# A minibinder on the aromatic loops of a fucolectin domain

The starting design was a 65-residue helical minibinder that sat against surface loops of a fucolectin tachylectin-4 pentraxin-1 domain-containing protein from Poeciliinae.

Target sequence: MLLFCNLKVSSTENCNTPNIKLTDKKVYQSTTFKGFLTEYRTDRVFDGDRSTCSCTEYLTNSWWTVDLQGVYSITCISIYNYDYYWTDISGAKIYIGNSRQNNGTNNKLVQNITNFEKGHINVYEFSPSVSGRYVTVIRPETNYMALCHVNITGTKMGT

Starting binder sequence: MSGYTRAELIRLLAAEANRPDSPAPDRVEAFRVIARARRDYSSEAKRLLERHLAWLRRKREERQQ

Co-folded model of the target and the binder:
């Protein structure tokens, strides 16, 4: 019997199964930062390249929302941001629920992000699981809202 | 085109990207293009510097209106 090694960073590995397939889901963000020859589109968080990111303009209440197109029992969300100047999303909030109202914030607040580590996988676990169709990440303070890689772990309800 | 040399384009793009009003993601993109141009002496790399500088200046002009 293992005695309490549960404080290790290795817990980040426990949030990759079962991953929700996100490449066929609808994703929205409040605004889209337009870079040279490219846009920081919402789907960058699922493209497998951790150095490409979704990113909003520098505005108050910037948000990113995925519509899972069904209600899921969600156990974990992980976020990785490449270590750029603007990708520290400390102060962001995660909401999960079934409403699109108020840019997804008329749902359950499941996480306040307080000590985000750029260049590392940041893991947010939910016990008990949280059911929802929409997952929203929002920054209330004026800033960029950037996400470079996002995984969501859960199972479709009624499957 | 501009008539600038490669070295002048690098200097101008760096100066534009380092302006206090330049968004942080734009600065990183600009310096990546500069780093590549310092290793790649092709006419295509020079044209990319020219296009980037023009684009970044236009973006600034739009912010100031």
């Amino acid at each position: 019997m293992l005695l309490f090694c549960n404080l290790k960073v290795s817990s980040t590995e426990n949030c990759n199964t079962p991953n929700i397939k996100l490449t066929d889901k609808k994703v929205y963000q409040s605004t889209t930062f337009k870079g040279f020859l490219t846009e920081y589109r919402t789907d960058r968080v699922f493209d497998g390249d951790r150095s490409t990111c979704s990113c909003t303009e520098y505005l108050t209440n910037s948000w990113w929302t995925v519509d899972l197109q069904g209600v899921y029992s969600i156990t974990c969300i992980s976020i990785y941001n490449y270590d750029y100047y603007w990708t520290d999303i400390s102060g962001a909030k995660i909401y999960i629920g079934n409403s699109r109202q108020n840019n997804g914030t008329n749902n359950k607040l499941v996480q306040n992000i307080t000590n985000f580590e750029k260049g590392h996988i940041n893991v947010y676990e939910f016990s008990p699981s949280v059911s929802g169709r929409y997952v929203t990440v929002i920054r209330p303070e004026t800033n960029y809202m950037a996400l470079c890689h996002v995984n969501i772990t859960g199972t479709k309800m009624g499957t | 085109m501009s008539g600038y040399t490669r070295a002048e384009l690098i200097r101008l793009l760096a100066a534009e990207a380092n302006r206090p009003d330049s968004p942080a993601p734009d600065r990183v993109e600009a310096f990546r293009v500069i780093a590549r141009a310092r290793r790649d002496y092709s006419s295509e790399a020079k044209r990319l510097l020219e296009r980037h500088l023009a684009w970044l200046r236009r973006k600034r002009e739009e912010r100031q209106q």

All structures and binding outcomes here were computed, with no experimental measurements behind them.

Binder Pro23 and the start of helix 2 lay against target Phe33, Tyr84, Tyr85, Trp86 and Tyr144. Farther along, binder Glu29 hydrogen-bonded to target Tyr40 and the backbone of Phe36. From helix 3, Leu48, Arg51, His52 and Trp55 gathered around target Phe36. Each mutant was made from, and compared with, the running best, initially this design.

## Helix 2 and the neighboring helix

The predicted effect of Phe31 to Tyr with Arg32 to Tyr on binding was favorable. Position 31 had no steady target contact in either form. Arg32 had hydrogen-bonded to target Tyr84, whereas Tyr32 leaned on target Leu37. Binder Glu29 and Val33 also gained contact with Leu37, Glu29 bonding to its backbone. A better fit around that leucine may explain the gain. Both mutations were carried forward.

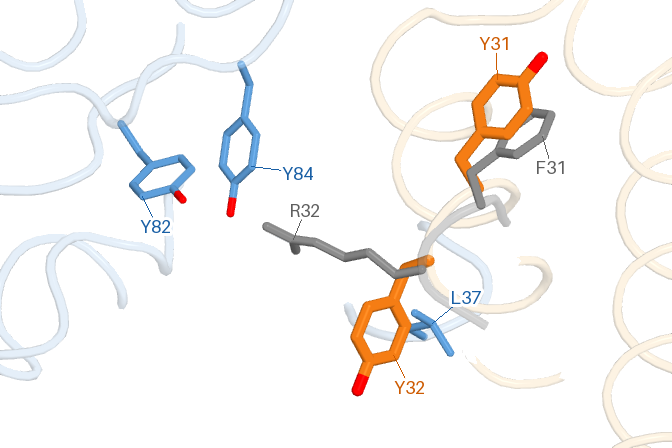
Arg32 to Tyr and Phe31 to Tyr, with old side chains gray, new ones orange, and target Leu37, Tyr82 and Tyr84 blue. Each close-up shows one of several predicted models, with close polar atoms joined by dashes; the text follows the consensus of the predictions, so the two can differ.

Provided Ala24 to Phe and Arg51 to Pro were present, the binder's hold was expected to loosen. Phe24 added contact with target Tyr85 but lost alanine's backbone hydrogen bond to target Tyr144. Pro51 still touched target Phe36, although proline tends to disrupt helices. Either mutation could have been responsible.

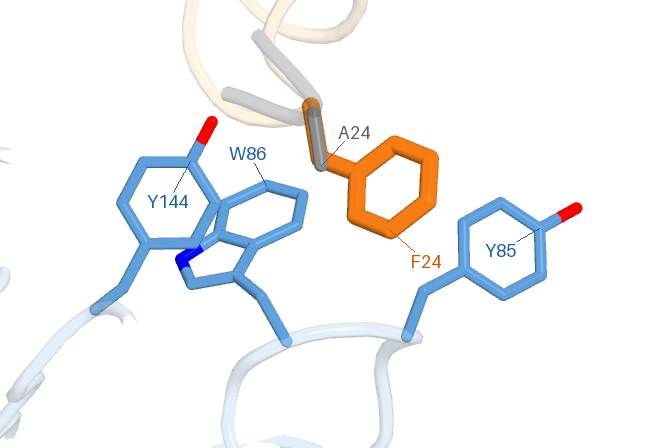
Ala24 to Phe beside target Tyr85, Trp86 and Tyr144.

On the next prediction, Tyr32 to Phe would make binding much weaker. Tyr32 had rested on target Leu37, and the mutant could not be placed reliably on the target. Only a hydroxyl had been removed, and that nonpolar contact did not explain the loss.

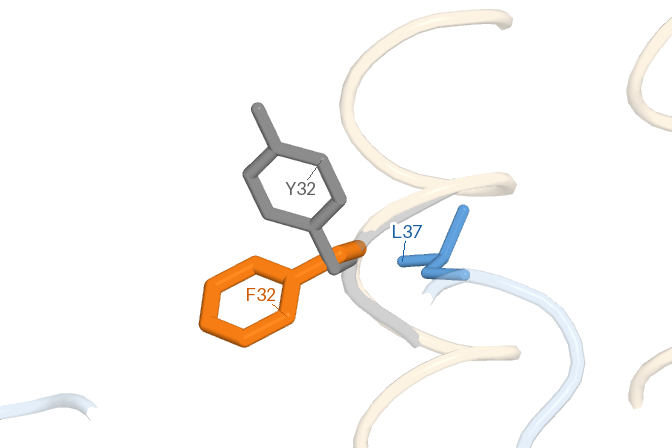
Tyr32 to Phe, laid onto the earlier design's pose, near target Leu37.

The likely effect of Leu48 to Met with Lys59 to Tyr was that binding got neither stronger nor weaker. Met48 kept the contact with target Phe36. Tyr59 traded lysine's hydrogen bond to the target Lys34 backbone for one to target Glu57, and touched Phe33. Binder Asp26 and Glu29 gained hydrogen bonds, while Val33 and Trp55 lost contacts. These shifts may have canceled out, and neither mutation was kept.

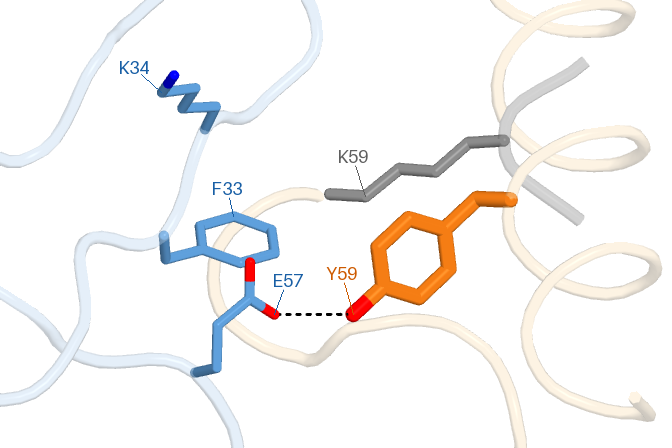
Lys59 to Tyr with target Phe33, Lys34 and Glu57.

## The target loop from Gly35 to Tyr40

Seemingly, the Glu29 to Lys mutant's predicted affinity was far lower than that of the running best. Glu29 had lain against target Gly35 and Leu37, hydrogen-bonding to Tyr40 and the backbone of Phe36 and Leu37. A carboxylate can accept hydrogen bonds from backbone NH groups, whereas lysine's ammonium group only donates. This may be why no dependable complex emerged.

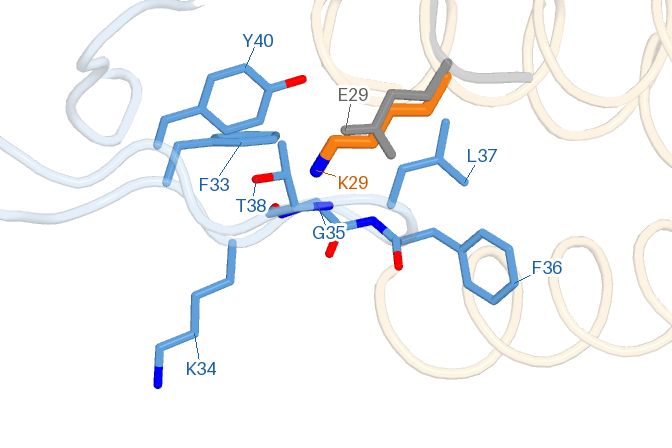
Glu29 to Lys, laid onto the earlier design's pose, beside target residues Phe33 to Thr38 and Tyr40.

The computed effect of Glu29 to Asp with Lys59 to Leu was severely detrimental, and the binder's position became uncertain. Aspartate kept the charge but, being one carbon shorter, may not have reached the target backbone. Leucine also could not supply Lys59's hydrogen bond to target Lys34.

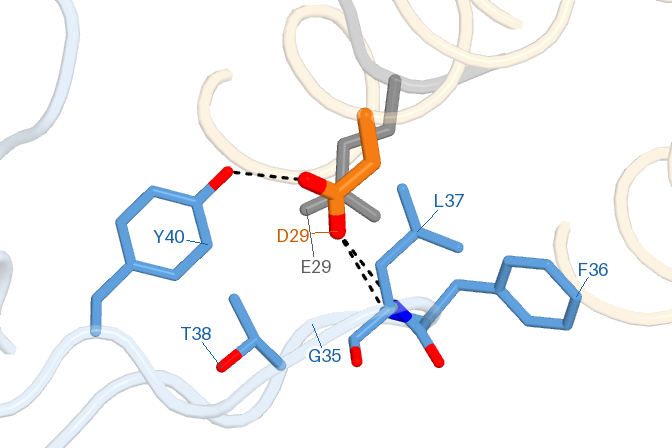
Glu29 to Asp near target Gly35 to Thr38 and Tyr40.

With Glu29 to Gln and Tyr32 to His present, the hold was predicted to loosen greatly. No reliable arrangement was found. Glutamine matched glutamate's length but replaced an accepting oxygen with a donating NH2, and histidine offered target Leu37 a smaller, more polar ring. Their effects could not be separated.

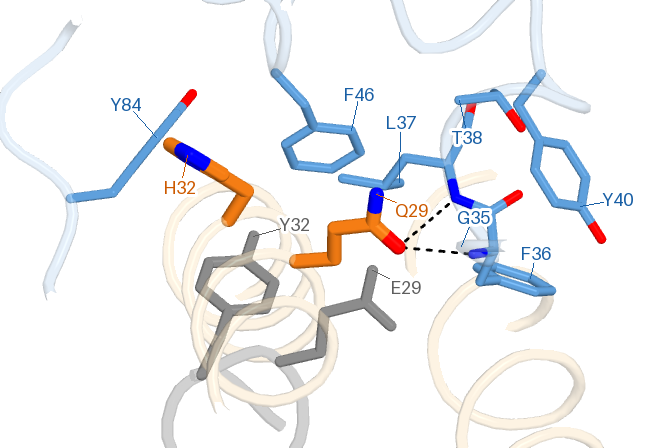
Glu29 to Gln and Tyr32 to His among target residues including Phe36, Leu37, Tyr40 and Tyr84.

By prediction, Pro25 to Tyr with Glu29 to Thr would make binding far weaker. Pro25 had nestled among target Phe33, Trp86 and Tyr144, where tyrosine may have been too bulky, and threonine lacked glutamate's reach and charge. The mutant had no trustworthy placement to show which mattered more.

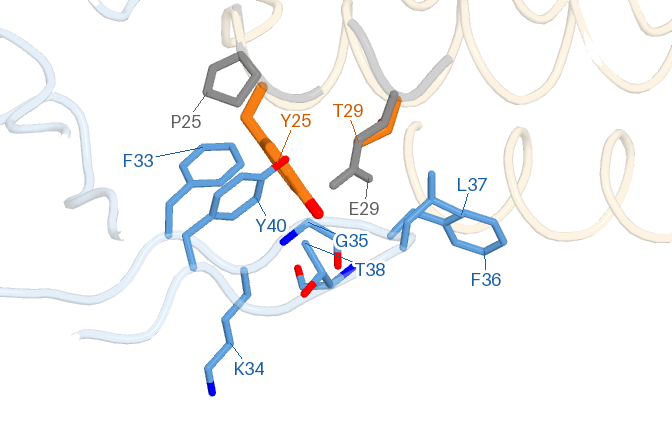
Pro25 to Tyr and Glu29 to Thr, laid onto the earlier design's pose, with target Phe33 to Thr38 and Tyr40.

## Around target Phe36 and Phe33

The expected effect of His52 to Gln was that binding got stronger. Both side chains touched target Phe36, so the contacts did not explain the improvement. A flexible chain may have fitted against that ring more easily than a rigid imidazole. Gln52 joined the running best.

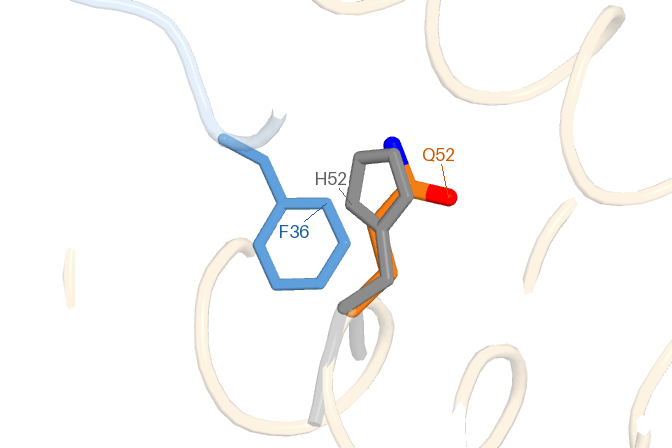
His52 to Gln beside target Phe36.

The mutant with Glu29 to Phe and Trp55 to Ile had a far lower predicted affinity than the running best, and no well-defined place on the target. Phenylalanine could not reproduce Glu29's hydrogen bonds, and isoleucine offered less surface than Trp55 had spread over target Gly35 and Phe36.

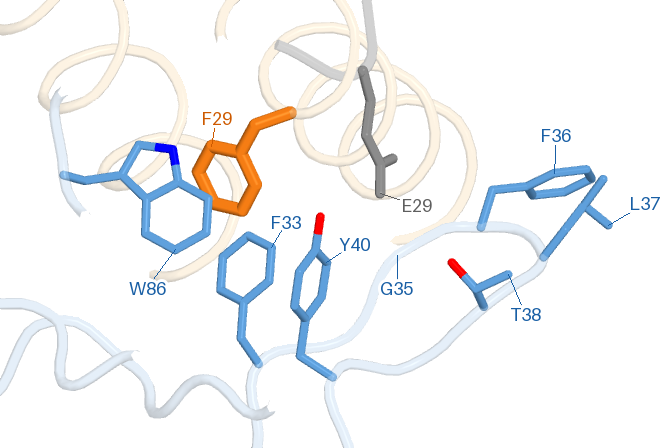
Glu29 to Phe among target residues including Phe36, Leu37, Tyr40 and Trp86.

The modelled effect of Pro23 to Glu with Glu29 to Asp on binding was strongly detrimental. Asp29 still bonded to target Tyr40 but had none of glutamate's backbone hydrogen bonds, consistent with insufficient reach. Binder Val33 lost touch with target Leu37. Glu23 stayed against target Phe33 and bonded to Tyr144, but came close to target Glu57, whose like charge may have repelled it.

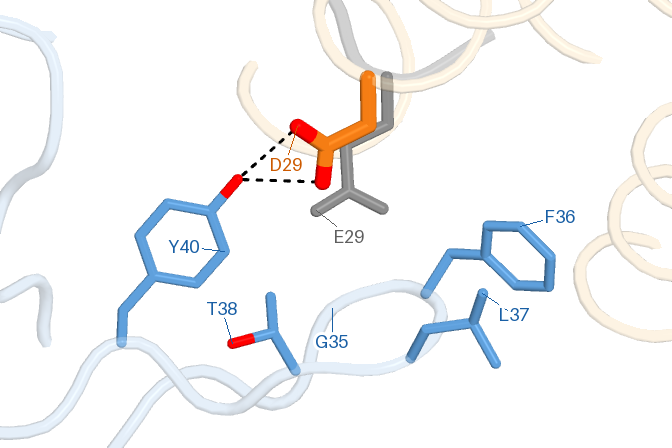
Glu29 to Asp with target Gly35 to Thr38 and Tyr40.

Given Asp26 to Glu and Glu29 to Lys, the hold was expected to loosen sharply. Asp26 had touched target Phe33, but the mutant could not be positioned with any certainty. Lys29 alone had done the same, so little could be learned about Glu26.

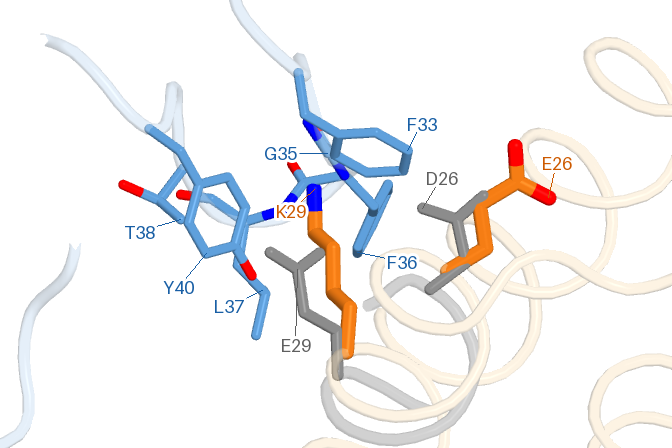
Glu29 to Lys and Asp26 to Glu, laid onto the earlier design's pose, near target Phe33, Phe36, Leu37 and Tyr40.

On this prediction, Pro25 to Tyr with Glu29 to Tyr would make binding much weaker. No credible complex was obtained. Large rings replaced both the compact proline beside target Trp86 and the carboxylate at the target backbone, so crowding and lost hydrogen bonds were both plausible causes.

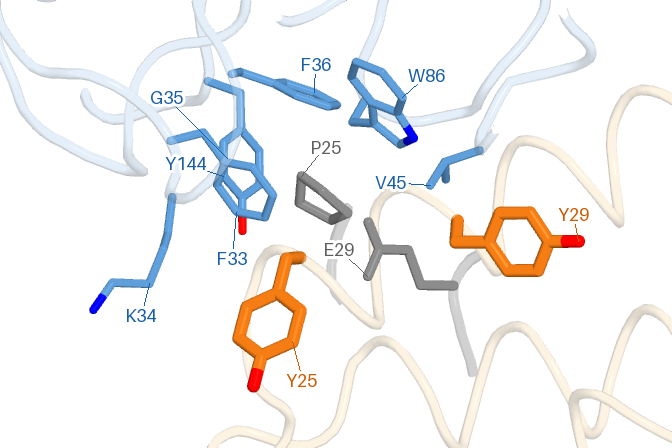
Glu29 to Tyr and Pro25 to Tyr among target residues including Phe33, Phe36, Trp86 and Tyr144.

## Across the cleft, from target Trp86 to Phe36

The predicted effect of Val28 to Leu with Gln52 to Ile was that binding stayed about the same. Leu28 touched target Tyr84 and Trp86 as valine had, and Ile52 remained against target Phe36. Both aromatic patches appeared to tolerate these aliphatic side chains, but neither mutation was retained.

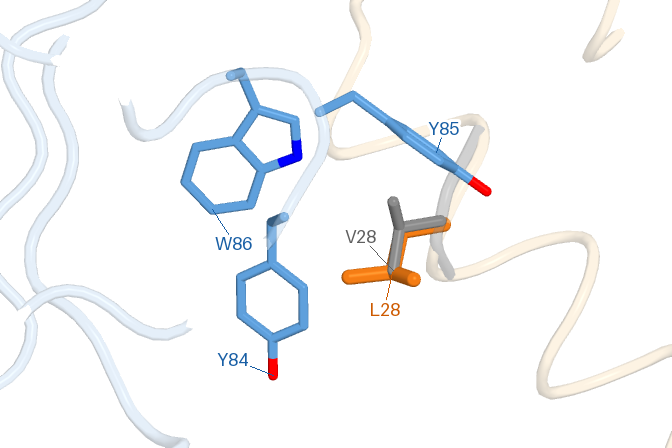
Val28 to Leu beside target Tyr84, Tyr85 and Trp86.

Compared with the running best, the mutant with Glu29 to Gln and Arg51 to Ile had a far lower computed affinity. Arg51 had lain against target Phe36, and the mutant's placement was unreliable. The result again suggested that an amide could not stand in for Glu29's carboxylate, although Ile51 may have contributed.

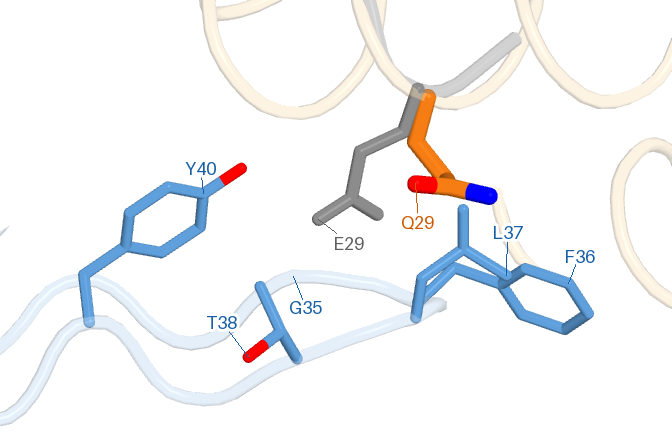
Glu29 to Gln, laid onto the earlier design's pose, near target Gly35 to Thr38 and Tyr40.

The predicted effect of Ala24 to Arg with Leu48 to Tyr on binding was detrimental. Arg24 kept the backbone bond to target Tyr144 and spread over Tyr85, Trp86 and Tyr144, while Tyr48 reached target Leu37 as well as Phe36. Binder Val28, however, lost contact with Trp86. Bulk at position 24 may have disturbed the seating of helix 2, though neither mutation was tested alone.

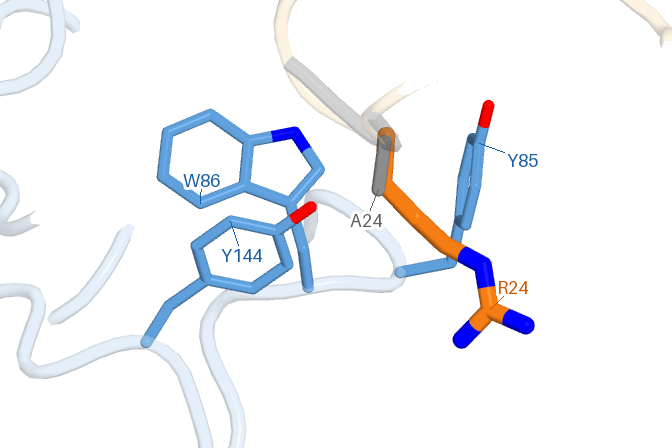
Ala24 to Arg with target Tyr85, Trp86 and Tyr144.

When Glu29 to Lys was introduced again, now alongside Gln52, the hold was predicted to loosen drastically. As before, no dependable complex emerged, presumably because lysine could not replace the carboxylate's bonds to the target loop.

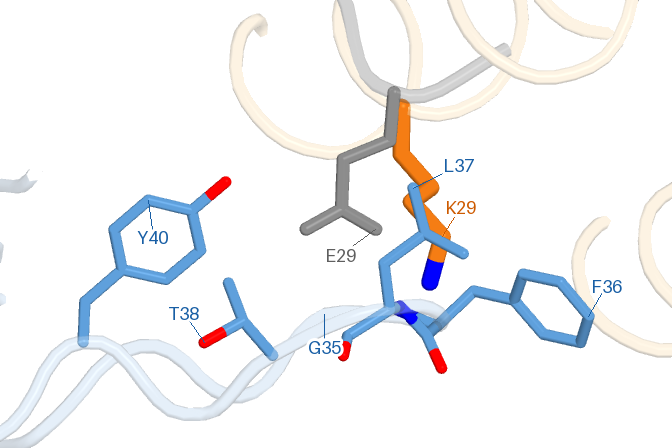
Glu29 to Lys, laid onto the earlier design's pose, beside target Gly35 to Thr38 and Tyr40.

According to the prediction, Tyr32 to Phe with Gln52 to Met would make binding stronger. In the running best as now modelled, Tyr32 hydrogen-bonded to target Tyr84, which Phe32 only grazed. Met52 stayed against target Phe36, and a flexible, nonpolar chain suits an aromatic face. Phe32 had fared very poorly alongside His52, so its effect may have depended on context, and neither mutation could be credited alone. Both were kept.

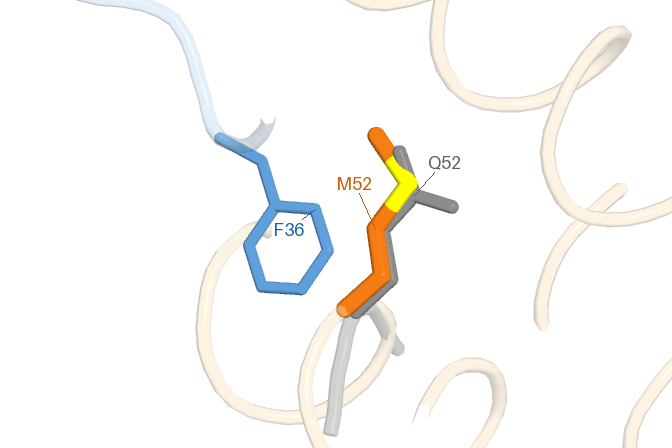
Gln52 to Met beside target Phe36.

## The whole interface

That mutant was the best design overall. It differed from the start by Tyr31, Phe32 and Met52, and was predicted to bind far better, with a confidently modelled interface.

Final binder sequence: MSGYTRAELIRLLAAEANRPDSPAPDRVEAYFVIARARRDYSSEAKRLLERMLAWLRRKREERQQ

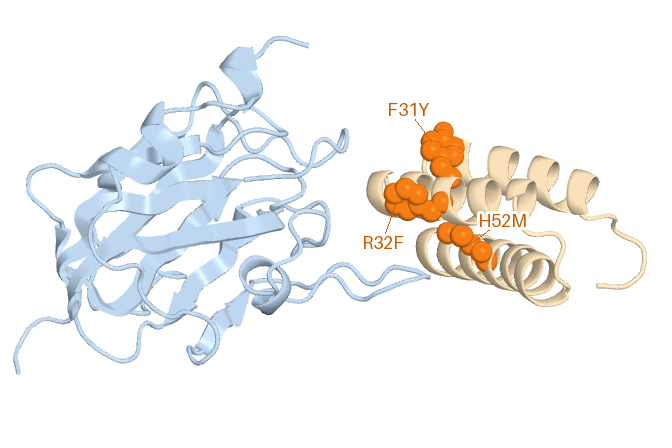
The final complex, with the target pale blue, the binder pale orange and side chains that differ from the start as orange spheres.

Above all, the predictions favored glutamate at binder position 29, where it reached target Tyr40 and the backbone of Phe36 and Leu37. Every mutant that replaced it fared far worse, although only lysine was tested alone.

Around target Phe36, they favored Leu48, Arg51 and Trp55 with a flexible, uncharged residue at 52: glutamine rather than histidine, or methionine when paired with Phe32. Position 32 was aromatic in every improved design, but the preferred ring varied with context. Against target Phe33, Tyr84, Tyr85, Trp86 and Tyr144, they favored compact Pro23, Ala24 and Pro25, with valine or leucine at 28.

On the less certain evidence of paired mutations, the predictions argued against bulk at 24 or 25, proline within helix 3, and a negative charge near target Glu57.